# Editing a minibinder against a winged helix transcriptional regulator

The starting design is a 77-residue helical minibinder that lays its first two helices against a winged helix family transcriptional regulator from Chloroflexota. The target sequence may cover just one domain of that protein. All structures and binding effects described here come from computation, and none is an experimental measurement.

Target: MPAGDLLIDVDAHRVEVRGPSSLPSQTVHLTPTEFGLLQALAEHRGHALTRLEMIEQGLGYSYEGIERTVDSHIRNLRRKLAEAGASADLIETVFGVGYRLAEGGDS

Starting design: SNPNGPLDELDEENLKTLKEAAREEFKQYLRKHGGKLDRKAFLRRMKRHIKAWKDSGISARVLKRVEKFSKELVRNY

Computed backbone of the complex, before any changes:
Amino acid sequence: MPAGDLLIDVDAHRVEVRGPSSLPSQTVHLTPTEFGLLQALAEHRGHALTRLEMIEQGLGYSYEGIERTVDSHIRNLRRKLAEAGASADLIETVFGVGYRLAEGGDS
Amino acid sequence: SNPNGPLDELDEENLKTLKEAAREEFKQYLRKHGGKLDRKAFLRRMKRHIKAWKDSGISARVLKRVEKFSKELVRNY
Repeated sequence: MPAGDLLIDVDAHRVEVRGPSSLPSQTVHLTPTEFGLLQALAEHRGHALTRLEMIEQGLGYSYEGIERTVDSHIRNLRRKLAEAGASADLIETVFGVGYRLAEGGDS
Repeated sequence: SNPNGPLDELDEENLKTLKEAAREEFKQYLRKHGGKLDRKAFLRRMKRHIKAWKDSGISARVLKRVEKFSKELVRNY
């Protein structure tokens, strides 16, 4: 599914960053945790999710990790997306709330 | 990768985050158990978190240091 600069293939657990119009997309290899958090943000694109909401929506209620660890996974996710050419502003921190996936260039 | 190697900036920020996570877990553990610490039980809990962090892509360099920090929390209590 498209999500701004991203093409998210849920069935294949694969993410691609769109290249310029005549160039191929770049594949990004995410861990299951990174993919789940990205999927949660993409399904609610443009809306801030709290860390707990991201866990519940993307990782499930069986997730035993500590809520604060979401920050480390987002940090790693941002780096991987940036290395593939994604905008630095694609995943936004919403201070006091959590995180948001920006709407493609118009949010 | 080498768990004893130097930390880059990403690893340093992740280490800060995960040390704070360990402190929060330790405080919560103590509150739930009336201030009583079963050292083995707490360290087993932390090993489960460290395994989950490893499986989710946190670097071995960070995790080795988080494990050491968790042992220090227990030792200093």

Binder helix 1 follows the target helix that carries R68 to R79. At one end, binder L10 lies against target R75 and R79, with binder E13 also against R75. In the middle, binder N14 hydrogen-bonds to target S72, R75 and N76, while binder T17 hydrogen-bonds to R75 and touches R68. Farther along, binder L18 meets target T69, and binder E20 and E24 lie against target R68, with E24 forming a salt bridge.

Target I66, in a loop, is surrounded by binder A21 and E25 from helix 1 and H49 and W53 from helix 2. W53 also touches target T69. Binder S56 reaches target T31, T33 and H73, and binder I58, in the loop after helix 2, rests on H73.

Each round edits the binder, starting from the best design so far, and is compared with that design.

## 1. L10→M + L18→F

With L10→M + L18→F, predicted binding is weaker. These helix 1 leucines originally sit against target R75 and R79 (L10) and T69 (L18), but the variant cannot be placed reliably, so its contacts are unknown. Methionine is more flexible than leucine and phenylalanine is bulkier. Either could disturb the fit, and the pair does not show which. The starting design stays.

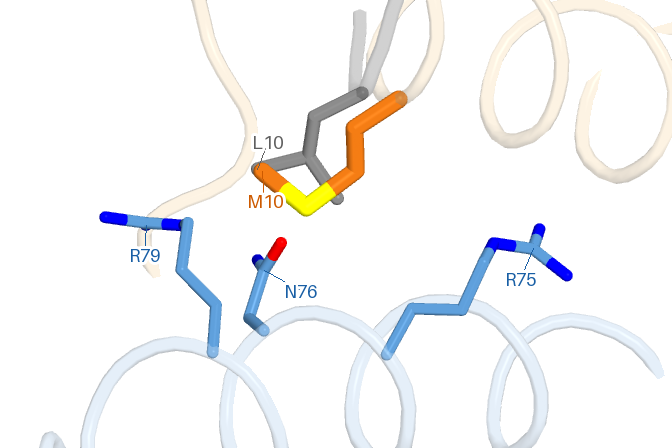
L10→M beside target R75, N76 and R79, with the old side chain in gray, the new one in orange and target residues in blue. Only one of the repeated predictions is pictured each time, with dashes for its possible hydrogen bonds; the description keeps to bonds found in a majority of the models.

## 2. L10→F

L10→F on its own also lowers predicted affinity and is dropped. The contacts with target R75 and R79 give way to an uncertain binding pose. An aromatic ring can stack with arginine, but here leucine may simply fit better against the hydrocarbon stems of the two side chains.

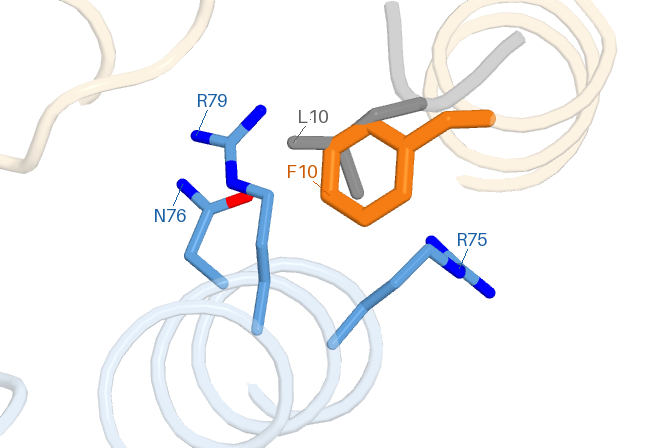
L10→F with target R75, N76 and R79.

## 3. L10→I + T17→Y

The L10→I + T17→Y variant is inferior by the score and has no dependable pose. Isoleucine moves the branch point of binder residue 10 next to the backbone, changing the shape offered to target R75 and R79. Tyrosine puts a large ring where the small T17 touches target R68 and hydrogen-bonds to R75. Either edit could be responsible, and neither is kept.

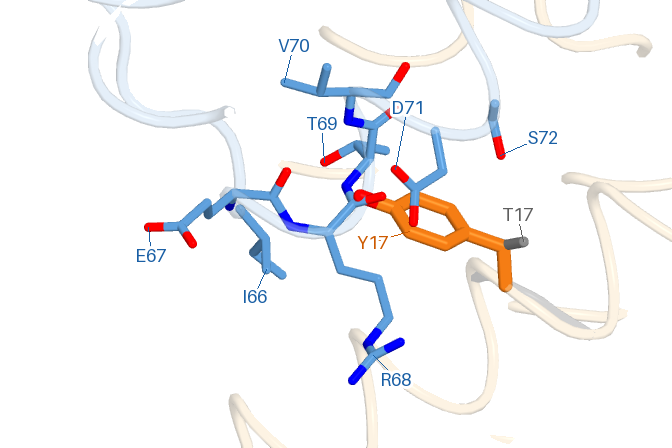
T17→Y, laid onto the earlier design's pose, with target residues I66 through S72.

## 4. S1→Q + E13→L

Predicted binding weakens with S1→Q + E13→L, and the starting design remains. Binder S1 has no lasting contact with the target, whereas E13 in helix 1 lies against target R75. Losing a negative charge beside that arginine is a plausible cause, though the edits are not separated and the new pose is too uncertain to inspect.

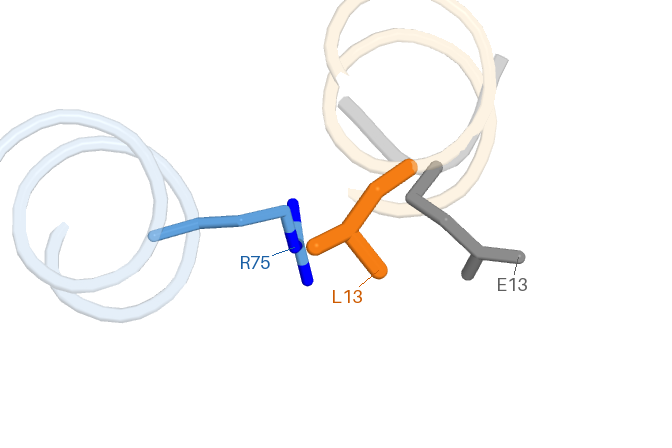
E13→L, laid onto the earlier design's pose, with target R75.

## 5. E25→D + A52→L

E25→D + A52→L gives higher predicted affinity and becomes the best design so far. In helix 1, the shorter D25 keeps both the charge and the contact with target I66. In helix 2, A52 has no steady partner, while leucine just reaches target E64 and G65. Elsewhere, binder S56 gains a hydrogen bond to target T33, and binder E20 loses its contact with target R68.

Extra coverage of the target loop may explain the gain, but the shorter acid could also contribute. Both edits carry forward.

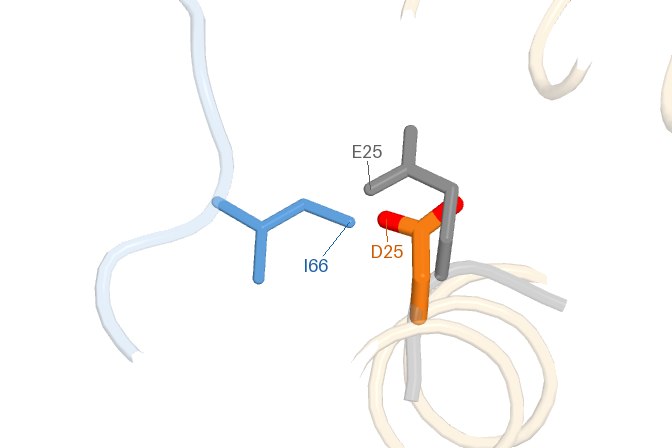
E25→D with target I66.

## 6. N14→I + L18→I

N14→I + L18→I makes predicted binding far weaker, with no reliable placement on the target. The amide of binder N14 can both donate and accept hydrogen bonds, and it links to target S72, R75 and N76. An isoleucine side chain can do neither. That loss is a likely cause, although reshaping binder L18 against target T69 may add to it. Both edits are discarded.

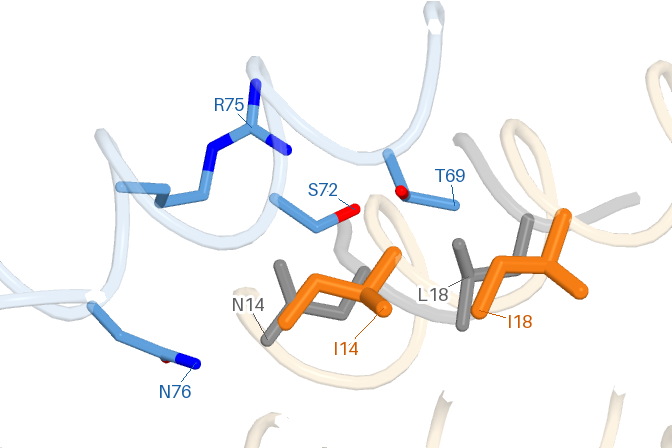
N14→I + L18→I with target T69, S72, R75 and N76.

## 7. A21→M

After A21→M, predicted affinity is much lower, so alanine stays. Binder A21 in helix 1 meets target I66 with only a methyl group, and the methionine variant has no well-defined pose. The backbones probably come too close here to leave room for a long side chain.

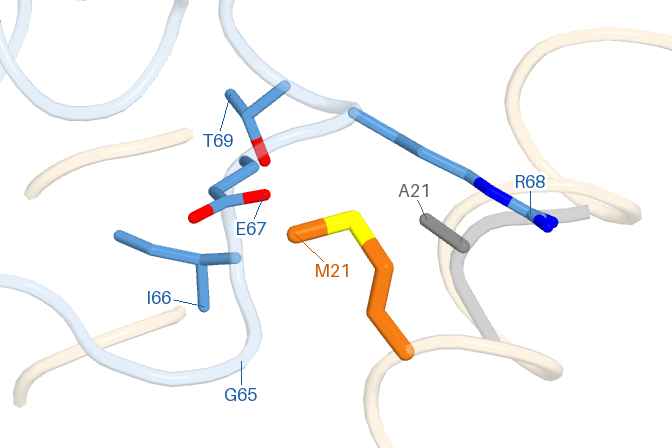
A21→M with target G65, I66, E67, R68 and T69.

## 8. K16→E

K16→E leaves predicted binding about the same and is not carried forward. Neither lysine nor glutamate at this helix 1 position holds a contact with the target, which may be why reversing the charge matters so little. Binder E20 regains its contact with target R68, without an evident benefit.

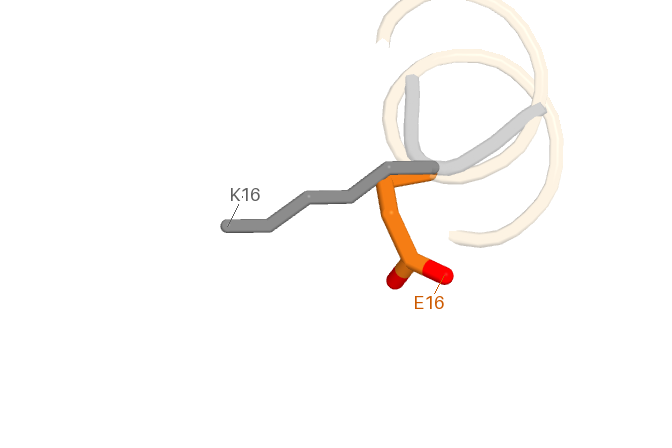
K16→E, with no target residue close enough to be drawn.

## 9. A21→F

A21→F is far inferior by the score and is set aside. The close contact between alanine and target I66 is again replaced by an unresolved pose. Flexible methionine and rigid phenylalanine are both hydrophobic and both fare badly, which points to size as the problem at this position.

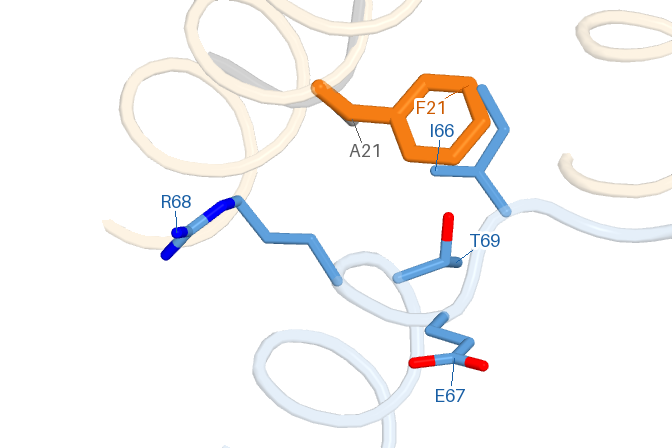
A21→F, laid onto the earlier design's pose, with target I66, E67, R68 and T69.

## 10. A41→D

Predicted binding is stronger with A41→D, which joins the best design so far. This helix 2 position has no steady target contact before or after, so the contacts do not explain the gain. One possibility is that an acid near the start of a helix rich in lysine and arginine steadies the binder's own fold.

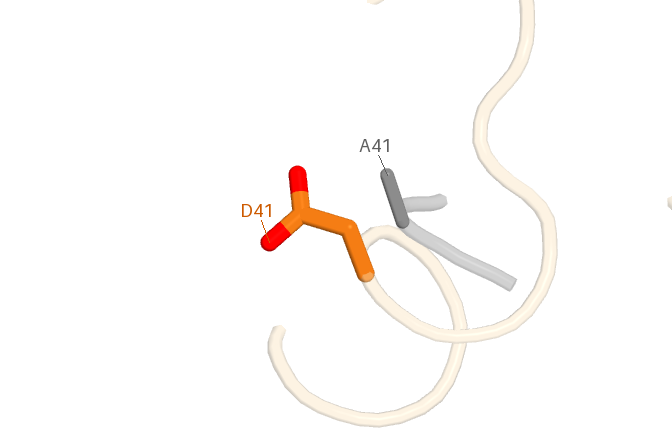
A41→D, with no target residue close enough to be drawn.

## 11. D25→Y

D25→Y brings a large drop in predicted affinity, and D25 is retained. Both glutamate and aspartate at this helix 1 position touch target I66, but with tyrosine the binder cannot be placed with confidence. A ring might seem a good partner for isoleucine, yet it may crowd the target loop. The loss of negative charge could matter too.

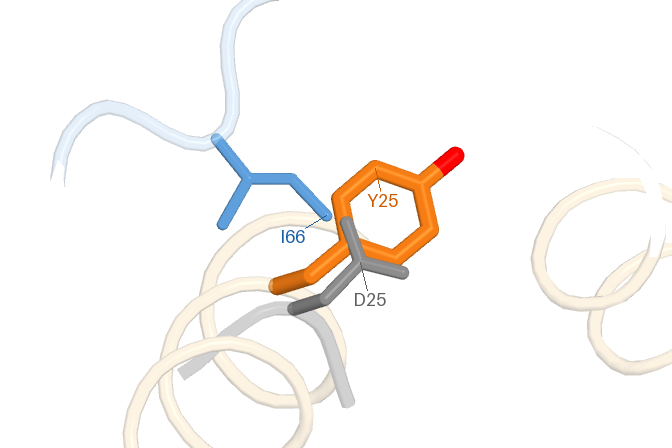
D25→Y with target I66.

## 12. L52→V

With L52→V, predicted binding is much weaker, so leucine stays. Binder L52 brushes target E64 and G65, whereas the shorter valine holds no contact with the target. A new salt bridge between binder D8 and target R79 does not make up the difference.

Even a light contact may therefore matter. Valine also favors helices less than leucine does, so part of the cost may lie within helix 2.

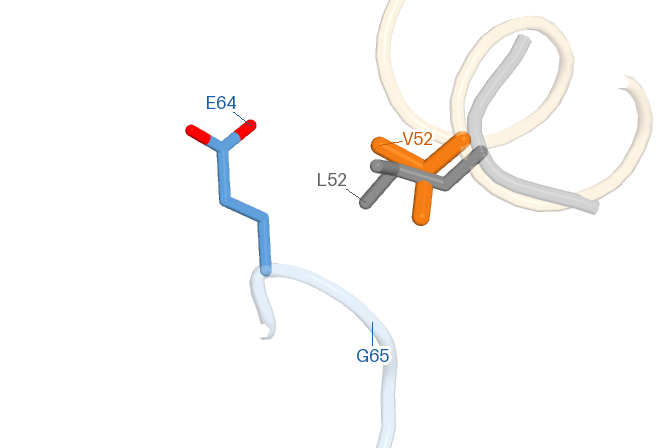
L52→V with target E64 and G65.

## 13. I58→L

I58→L is superior by the score and is carried forward. Isoleucine in this binder loop touches only target H73, while leucine lies against both S72 and H73. Nearby, binder S56 trades its hydrogen bond to target T33 for one to H73. The two isomers are the same size, so the gain probably comes from shape, with leucine's more distant branch fitting the target helix better.

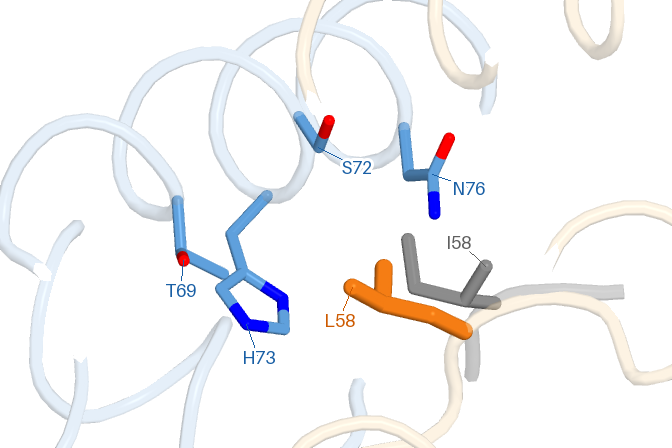
I58→L with target T69, S72, H73 and N76.

## 14. S70→T

Predicted affinity is essentially unchanged by S70→T, and the edit is not kept. Binder residue 70 lies in helix 3 and has no lasting target contact as either serine or threonine. Binder E20 picks up its contact with target R68, once more with no clear effect on the outcome.

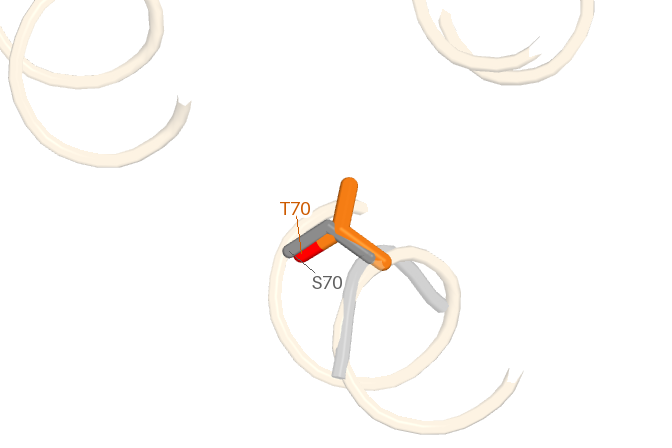
S70→T, with no target residue close enough to be drawn.

## 15. K19→M + K71→D

K19→M + K71→D comes out about level by the score, leaving the best design so far in place. Binder positions 19 (helix 1) and 71 (helix 3) have no steady target partner before or after. The pair makes the binder less positive, so lowering net charge does not seem sufficient to strengthen predicted binding.

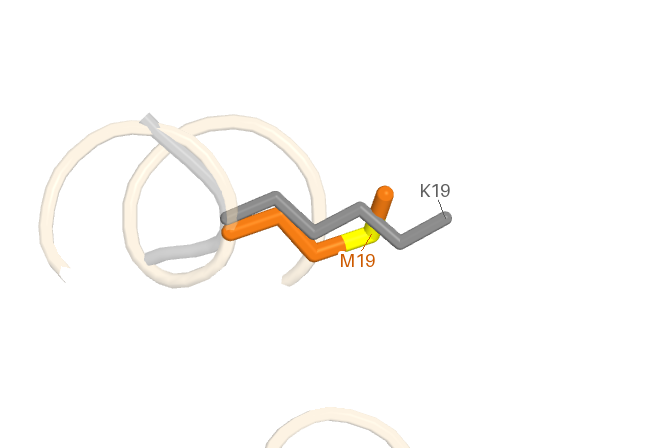
K19→M, with no target residue close enough to be drawn.

## 16. T17→H + L52→N

For T17→H + L52→N, predicted affinity is far lower, and the pose becomes uncertain. Histidine introduces a ring where binder T17 touches target R68 and hydrogen-bonds to R75. Asparagine replaces the leucine resting on target E64 with a polar side chain less suited to a helix. Both could be harmful, but their shares are unknown, and neither is kept.

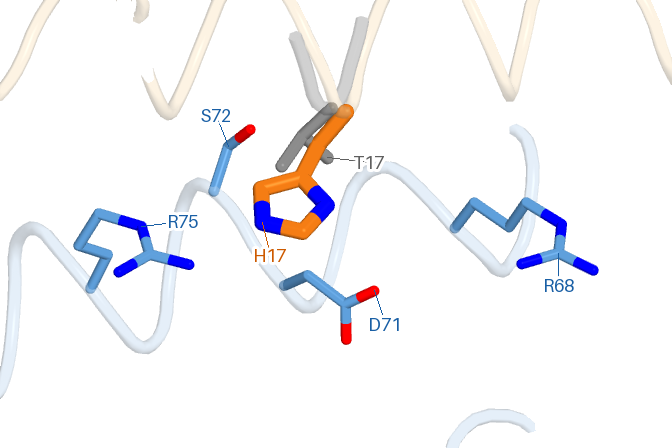
T17→H with target R68, D71, S72 and R75.

## The resulting design

The best design overall is the one from round 13, carrying E25→D + A41→D + A52→L + I58→L.

Final design: SNPNGPLDELDEENLKTLKEAAREDFKQYLRKHGGKLDRKDFLRRMKRHIKLWKDSGLSARVLKRVEKFSKELVRNY

Its predicted binding is far stronger than that of the starting design, and its interface is modelled with confidence. Helix 1 keeps its hydrogen bonds to target S72, R75 and N76, and binder E20 and E24 both form salt bridges with target R68. On helix 2, binder R48 forms a salt bridge with target E64, L52 rests on the same residue, and W53 hydrogen-bonds to target T69.

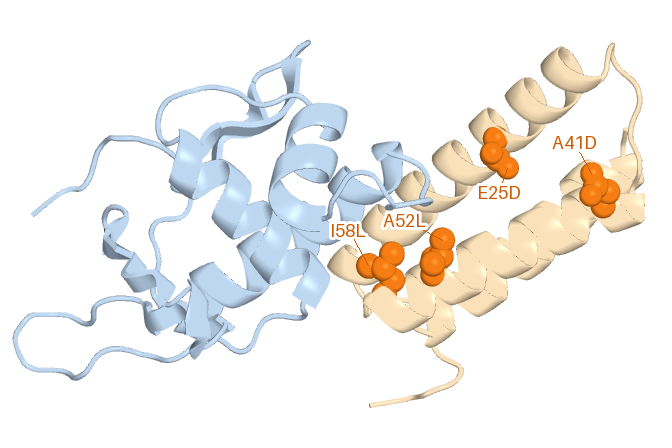
The final complex, with the target in pale blue, the binder in pale orange and the side chains that differ from the start as orange spheres.

## What this target wants from a binder

Along the target helix, the predictions favor keeping leucine at binder position 10 against R75 and R79, asparagine at 14 for S72, R75 and N76, and a small hydroxyl side chain at 17 between R68 and R75. Binder L18 covers target T69, and acids at 13, 20 and 24 complement the target's arginines. The evidence for 13, 14, 17 and 18 comes only from paired edits, and 20 and 24 are untested.

Around target I66, the predictions favor alanine at binder position 21 and a small acid at 25, beside the unedited H49 and W53. Leucine is preferred at 52, reaching target E64, and at 58, against target S72 and H73. Aspartate at 41 is favored without touching the target, while the other edits confined to non-contacting positions make little difference.

The changes to avoid are bulky side chains at 21 or 25, phenylalanine at 10 and valine at 52. Rings at 17 and loss of the amide at 14 are also suspect. On this target, the predictions reward modest adjustments of shape at the edges of the interface, with its polar center left intact.